# A nanobody against a helical face of a SPOR domain protein

Let's begin with a phenylalanine. It sits near the end of a helix, close to several leucines, on our target, a SPOR domain-containing protein from a termite gut metagenome. We will alter a nanobody that covers it, comparing each design with the baseline, the best one so far. Every structure and every effect on binding here is a prediction, made by evaluating computer-built interfaces, and none is measured.

Here is the target: MLGTRHTGDEVKILKISGYRVQLYAGNNSREAHNYVTTLASKVKELFPDTEVYTFFTPPRWICQAGDFSTIEEAEAMLHQLKSFLLLKDMFIVKEQINVRL

And here is the starting nanobody: QVQLQESGGGLVQTGGSLRLSCKASGRTSSIKAMAWSRQAPGKQREFVASINLSDGTTYYSGSVKGRFTVSRDNAKETVYLQMNDLKPEDSAVYYCAALVIEDDGPPGDLKIYWGRGTQVTVSS

Co-folded model of the target and the binder:
């Protein structure tokens, strides 16, 4: 997982199956890496309570938002992000998500 | 470059209403969406509402849904936030944001421009 948490305490994280919104999948390039970093920053800037993940799954740089236990929550976030960010290729994915206890 | 100016904040009693305005200037044709966020003392800034300027689609946070309405003028240079049934927990500095997407090849640049904010204080 990419990204830094600034909680600085004994936060318990449970990893379960759930959903995220995939915002972008780029190629194996420096430009794609820079773009996912910028995208994650902009999403976090507007939605500070939403976790945003960037990672490399060869051959692609990936950006995903959220940790949703239900598909309905993921769909709500997808519509909100799609409307504001105007990114065309966003979709819901199944992932091992982080649930803060 | 885009500049945003909020106005309409002030002091209001619980249950009251205010209407905030955000006027955009500069390269306003490059703005694709506008949003309102707010920040109360000691809290993280939170999303309030947004509007897509091409189709008028709106979104609201759960805390304000049903009480707040975001809208725009015909020129798409001013967006409004109508705040009804105000509560003390709505007290915050309200910020306008504009999403600018540069269409210079995929993927485009994302930029968010922020206004200076306007204070809303809801008294008991």
């Amino acid at each position: 997982m990419l990204g830094t948490r600034h909680t600085g305490d004994e936060v318990k994280i449970l990893k379960i199956s759930g959903y995220r919104v995939q915002l972008y999948a780029g190629n194996n390039s420096r430009e794609a890496h820079n773009y996912v970093t910028t995208l994650a920053s902009k999403v976090k800037e507007l939605f500070p309570d939403t976790e945003v993940y960037t990672f490399f799954t060869p051959p692609r740089w990936i950006c995903q938002a959220g940790d949703f236990s239900t598909i309905e929550e993921a769909e709500a976030m997808l519509h909100q992000l799609k409307s504001f960010l105007l990114l065309k290729d966003m979709f819901i994915v199944k992932e091992q998500i982080n649930v803060r206890l | 470059q885009v500049q945003l100016q909020e106005s309409g904040g002030g002091l209001v009693q619980t249950g009251g209403s205010l209407r905030l305005s955000c006027k955009a200037s500069g390269r306003t044709s490059s703005i694709k969406a506008m949003a309102w966020s707010r920040q109360a003392p000691g809290k993280q800034r939170e999303f309030v509402a947004s509007i897509n300027l091409s189709d008028g689609t709106t979104y609201y946070s759960g805390s304000v849904k049903g009480r707040f309405t975001v809208s725009r003028d015909n020129a798409k240079e001013t967006v409004y936030l109508q705040m009804n049934d105000l509560k003390p927990e709505d007290s915050a500095v309200y910020y306008c944001a504009a999403l600018v997407i540069e269409d210079d090849g995929p993927p485009g640049d994302l930029k968010i421009y922020w206004g200076r904010g306007t204070q809303v204080t809801v008294s008991s």

Numbering simply runs along each chain, with no antibody scheme. Our phenylalanine is the target's F84, met at the outset by the binder's A33 and A35 in CDR1 and L99 in CDR3. To one side, the binder's Y59 lies against target H79 and Q80. To the other, its I112 and W114 meet a helix carrying target K42, E45 and L46.

## The nonpolar contacts of CDR3 and CDR1

We start with I112T in CDR3, and the modelled interaction gets much weaker. The binder's isoleucine rests against target K42 and E45, which offer stretches of hydrocarbon beneath their charged tips. Threonine is shorter and more polar, so it probably covers them poorly, though this design has no reliable pose to inspect.

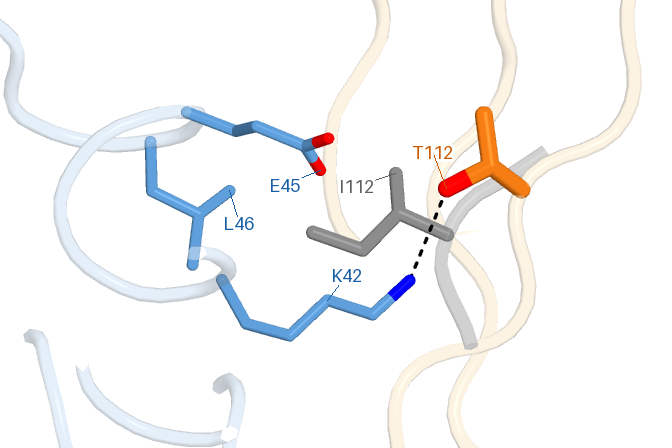
I112T near target K42, E45 and L46, with the old side chain gray, the new one orange and target residues blue. The close-ups each come from a single predicted structure, whose polar contacts are dashed; only those that persist from model to model count as bonds in the text.

With L99Y, also in CDR3, the predicted interaction weakens sharply. The binder's leucine touches target F84 and L85, a thoroughly nonpolar pairing. No dependable pose emerges with tyrosine, and we can only infer that its long, rigid ring and hydroxyl fit badly there.

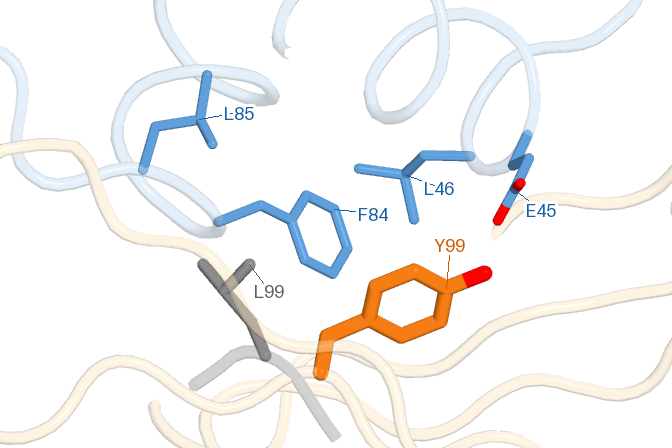
L99Y beside target E45, L46, F84 and L85.

Pairing A35W in CDR1 with P107I in CDR3 makes the modelled interaction far weaker. In the baseline, the binder's A35 touches target F84 and its P107 touches target Y35. Tryptophan could crowd the phenylalanine, and losing proline could loosen the loop, but the pose is uncertain and we cannot separate the two.

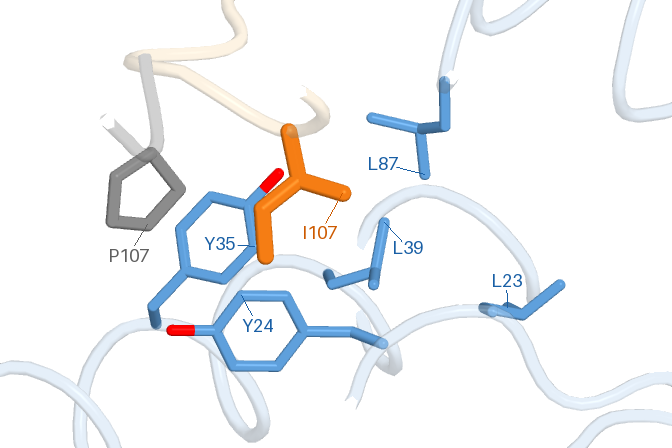
P107I, laid onto the earlier pose, with target L23, Y24, Y35, L39 and L87.

Next come A33I and L99E together, and the computed interaction is again much weaker. Both original binder residues touch target F84, and L99 also reaches target L85. One replacement adds bulk, while the other brings a charge to a greasy surface. Either might explain why the design finds no convincing pose.

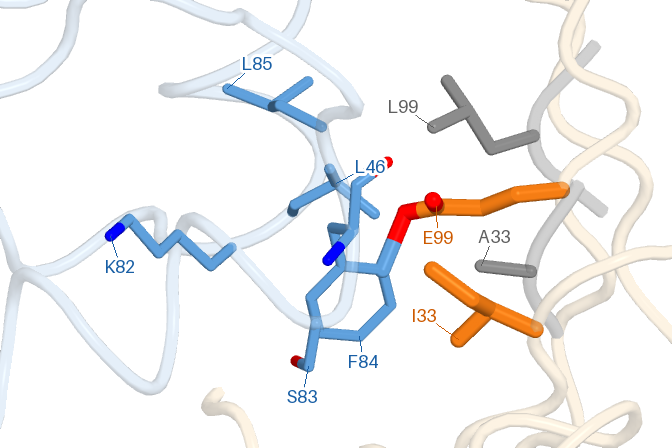
L99E and A33I near target L46, K82, S83, F84 and L85.

## The target's backbone and the edges of the site

G108Q in CDR3 makes the modelled interaction stronger. The binder's glycine only grazes target Y35. Glutamine hydrogen-bonds to that tyrosine through its own backbone, forms a hydrogen bond to the backbone of target L86, and leans against target L87. These added contacts plausibly help secure the loop, and Q108 enters the baseline.

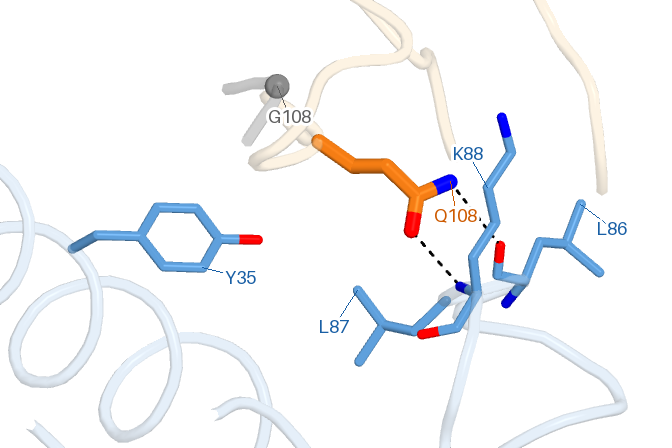
G108Q with target Y35, L86, L87 and K88.

When we make A33S in CDR1, the predicted interaction strengthens. Alanine simply touches target F84. Serine keeps that contact, reaches target L86 and hydrogen-bonds to the backbone of F84, so a small hydroxyl seems well suited to this spot. The binder's Q108 loses its hydrogen bonds meanwhile, a reminder that modelled contacts can be fragile. We carry S33 forward.

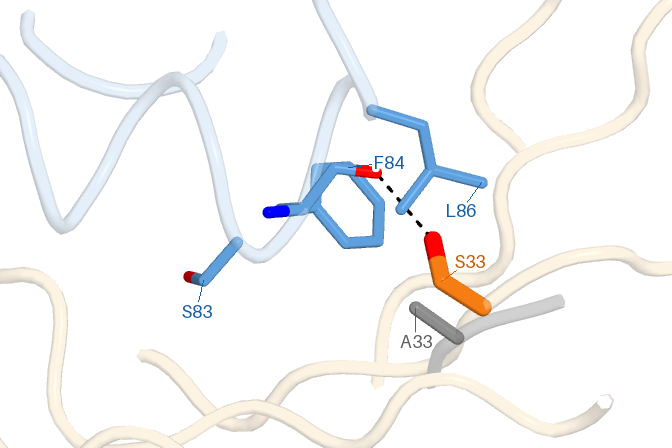
A33S beside target S83, F84 and L86.

Combining S33T with A97T in CDR3 gives a weaker modelled interaction. The binder's T33 still touches target F84, but despite its hydroxyl it loses the backbone hydrogen bond and the contact with target L86. At binder position 97, alanine brushes F84 and threonine makes no consistent contact. A hydrogen bond between binder S50 and target S83 also goes, while others appear to the target's backbone. We cannot divide the cost between the replacements.

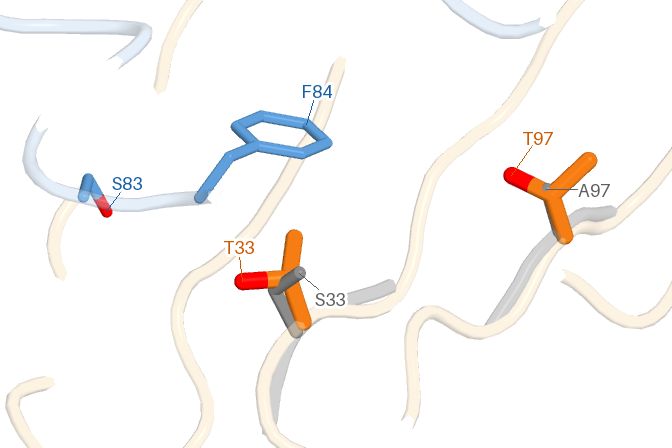
S33T and A97T near target S83 and F84, with the old binder laid onto the new pose.

K111Q in CDR3 leaves the predicted interaction essentially unchanged. Lysine and glutamine alike only skim target K42. You might expect that removing a positive charge near another would help, but this position seems too peripheral for that to matter. The baseline keeps K111.

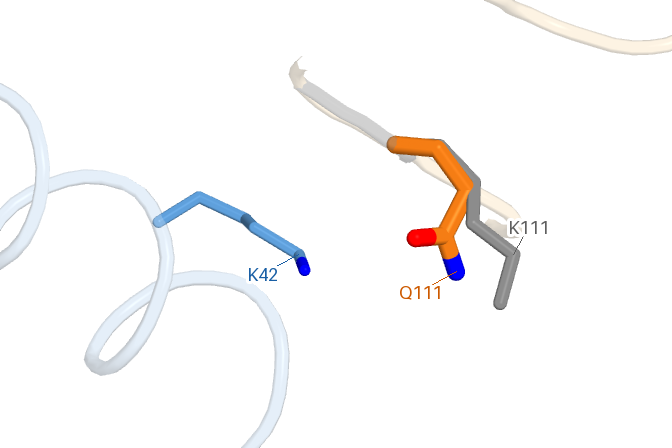
K111Q near target K42.

## Along the helix from H79 to F84

Turning to CDR2, Y59L weakens the modelled interaction greatly. The binder's tyrosine spreads across target H79, Q80 and S83, whereas leucine reaches only Q80. A broad, flat ring probably covers this polar stretch of helix better than a short, branched side chain can.

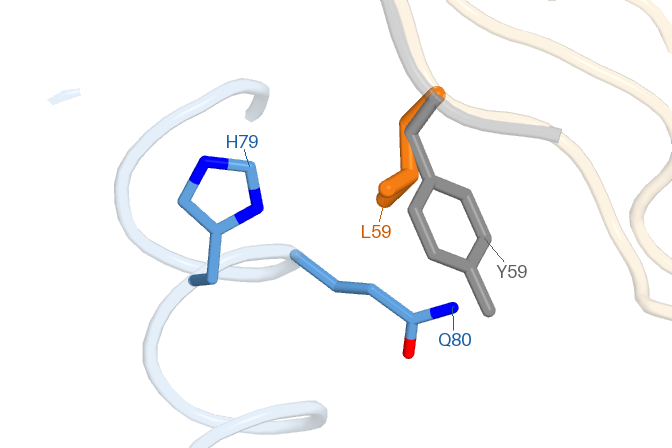
Y59L with target H79 and Q80, the old binder laid onto the new pose.

With A97F, the computed interaction becomes far weaker. The new ring does reach target L46 and F84, where alanine hardly touches F84. But the binder's S50 loses its hydrogen bond to target S83, its L99 leaves target L86, and its I112 leaves F84. The likely lesson is that added bulk can win contacts for itself while displacing its neighbours.

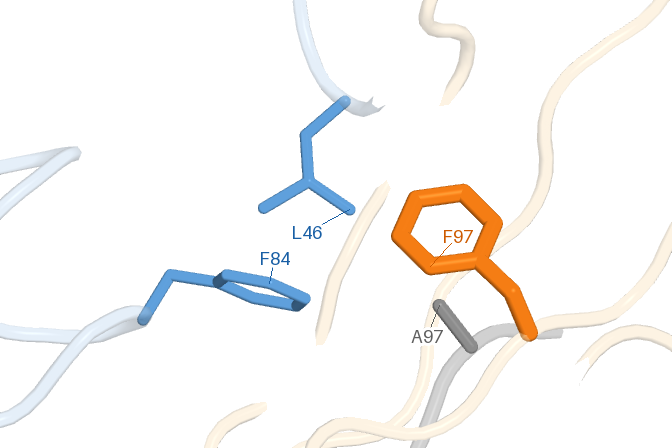
A97F beside target L46 and F84.

S33V produces a much weaker predicted interaction. Valine retains contact with target F84, but loses target L86 and has no hydroxyl for the backbone hydrogen bond. The link from binder S50 to target S83 disappears too. Since alanine is workable here and threonine also loses the bond, branching may matter as well as polarity.

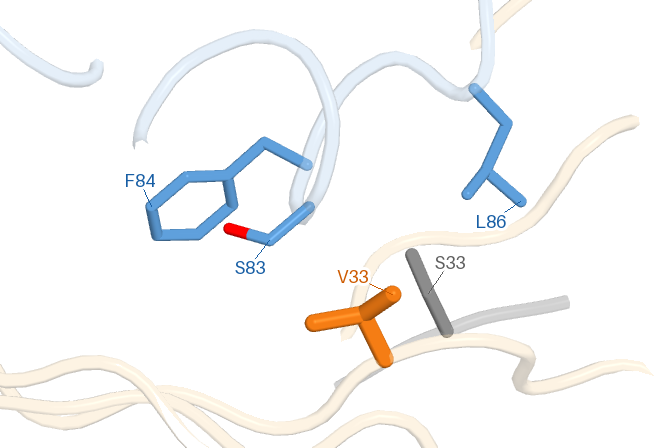
S33V with target S83, F84 and L86.

For S33Y, the modelled interaction is weaker. Tyrosine lies against target S83 and F84 without serine's hydrogen bond, and the whole pose shifts. The binder's A35 leaves F84, its S50 loses the bond to S83, and its E46 comes near target D49, pairing two negative charges. Apparently the ring finds room only by moving the nanobody.

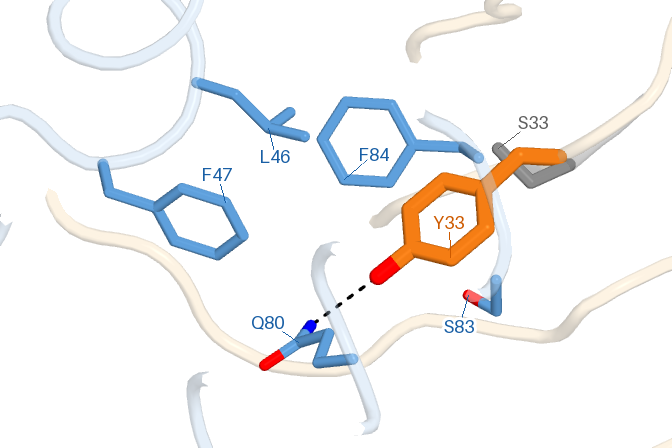
S33Y with target L46, F47, Q80, S83 and F84, the old binder laid onto the new pose.

S50E in CDR2 brings a large weakening of the predicted interaction. The binder's serine hydrogen-bonds to target S83, a short link between two small polar residues. Glutamate is longer and charged, and may be hard to accommodate so near target F84. That remains an inference, since no trustworthy pose results.

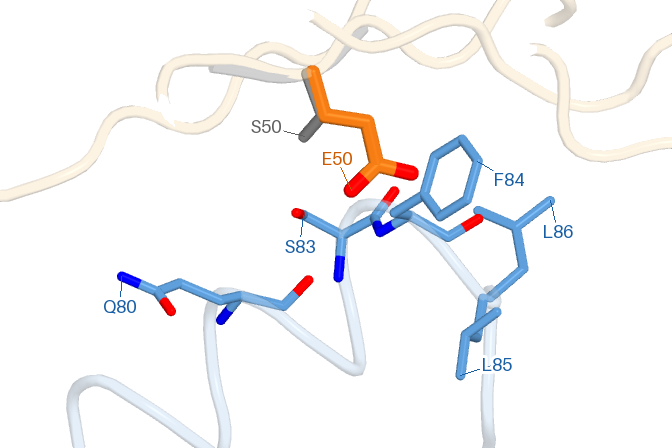
S50E, laid onto the earlier pose, with target Q80, S83, F84, L85 and L86.

## The CDR3 loop and the flanks of the site

G105P and Q108I, made together in CDR3, strengthen the modelled interaction. Neither new residue touches the target consistently; before, G105 has no regular contact and Q108 only brushes target Y35. Elsewhere, binder A97 settles against target F84. The local contacts do not explain the gain, although proline might stiffen the loop in a useful shape. Both replacements join the baseline.

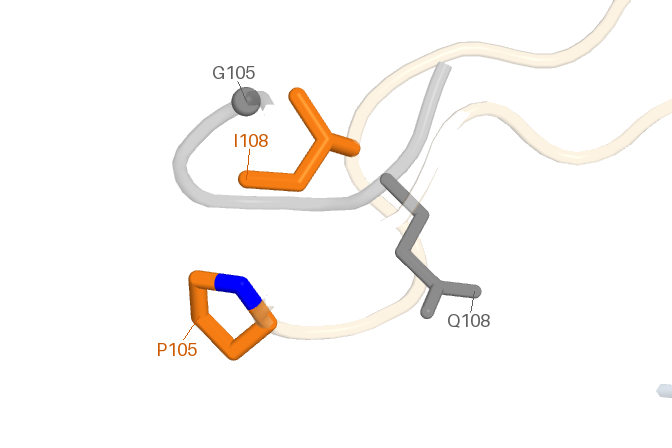
Q108I and G105P, with no target residue close enough to draw.

A98E, at the base of CDR3, makes the computed interaction much weaker. Alanine is only marginally in touch with target F84, and glutamate has no stable contact. The binder's A97 and F47 both lose hold of F84, so a long, charged side chain here may disturb how the surrounding residues sit.

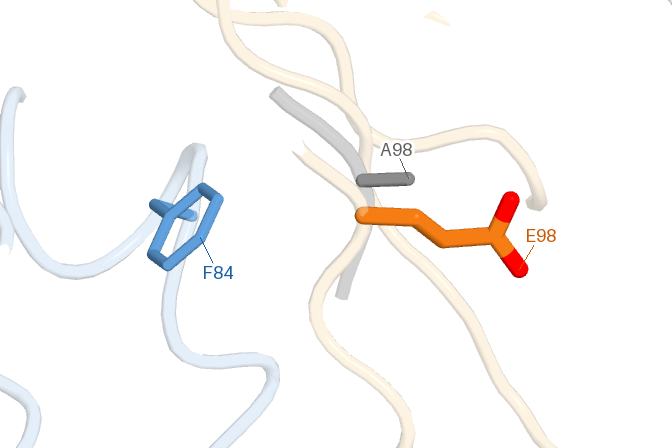
A98E near target F84.

With M34A in CDR1 and I108Q in CDR3, the predicted interaction holds about steady. At binder position 34, methionine and alanine both just graze target F84, and the restored glutamine regains a faint contact with target Y35. This suggests that I108 is not essential, though the two effects could cancel. The baseline stays as it is.

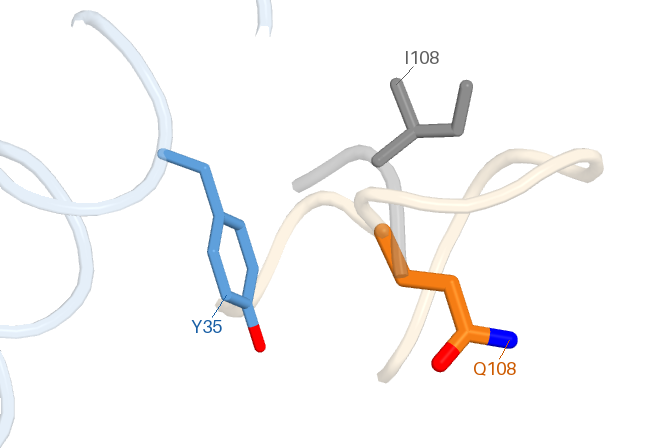
I108Q near target Y35.

Under Y59H, the modelled interaction weakens. Histidine touches the same target residues as tyrosine, H79, Q80 and S83, but binder F47 loses target F84 and binder N52 loses target L86. Leucine's larger penalty fits the idea that a ring helps here, with the bigger tyrosine ring perhaps seating the binder better.

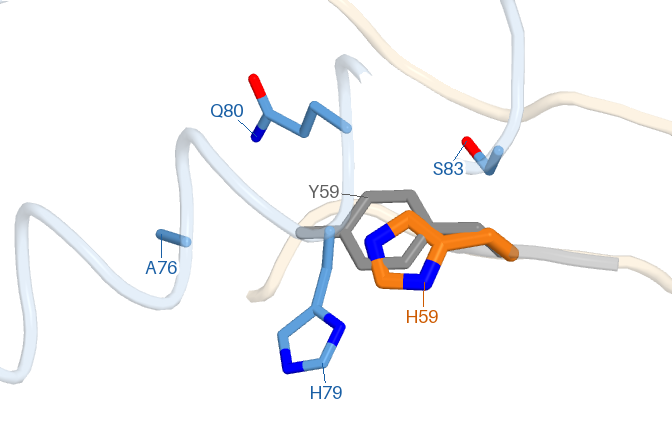
Y59H with target A76, H79, Q80 and S83.

Making P106T and L110T in CDR3 leaves the predicted interaction far weaker. The binder's L110 lies against target Y35 and K42, and threonine trades that for a hydrogen bond from its own backbone to K42. Position 106 makes no lasting contact either way. Binder S33 and N52 also lose target L86, though other residues move onto it. Lost nonpolar coverage, a looser loop, or both could be responsible.

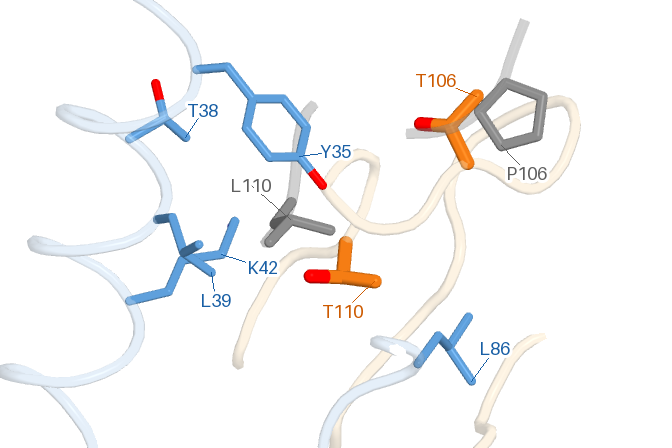
L110T and P106T with target Y35, T38, L39, K42 and L86.

## The whole interface

The best design overall carries A33S, G105P and, by way of glutamine, G108I. Its modelled interaction is much stronger than that of the starting nanobody, and its interface is predicted with confidence.

Here is its sequence: QVQLQESGGGLVQTGGSLRLSCKASGRTSSIKSMAWSRQAPGKQREFVASINLSDGTTYYSGSVKGRFTVSRDNAKETVYLQMNDLKPEDSAVYYCAALVIEDDPPPIDLKIYWGRGTQVTVSS

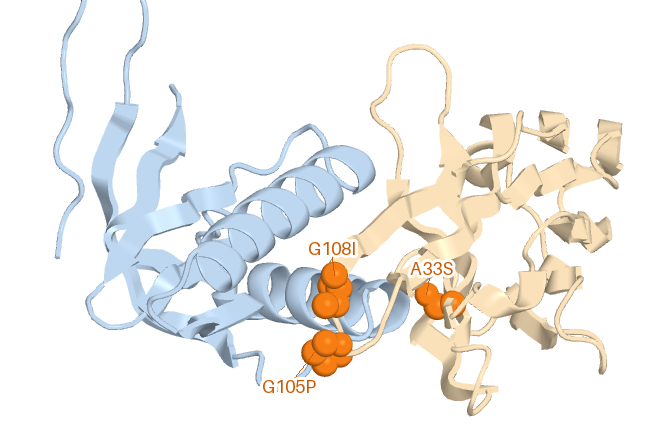
The final complex, with the target pale blue, the binder pale orange and side chains that differ from the start as orange spheres.

So what does this target want? The predictions favor a close fit around its F84, built from the binder's small A35 and A97 and nonpolar F47, L99 and I112. They favor serine at binder position 33, bonding to the backbone of F84, and serine at 50, bonding to target S83. Tyrosine is preferred at binder position 59, across target H79, Q80 and S83.

On the other helix, the favored design keeps hydrophobic side chains at binder positions 110 and 112, against target Y35, K42, E45 and L46, while binder W114 hydrogen-bonds to E45. The pairing of P105 and I108 in the binder's loop is also favored, for reasons that stay unclear, and positions 34 and 111 appear tolerant.

The predictions discourage branched or bulky residues at binder position 33, large rings at 97 or 99, glutamate at 50 or 98, and threonine at 112. Above all, they favor contacts that can be added without disturbing the fit around the target's phenylalanine.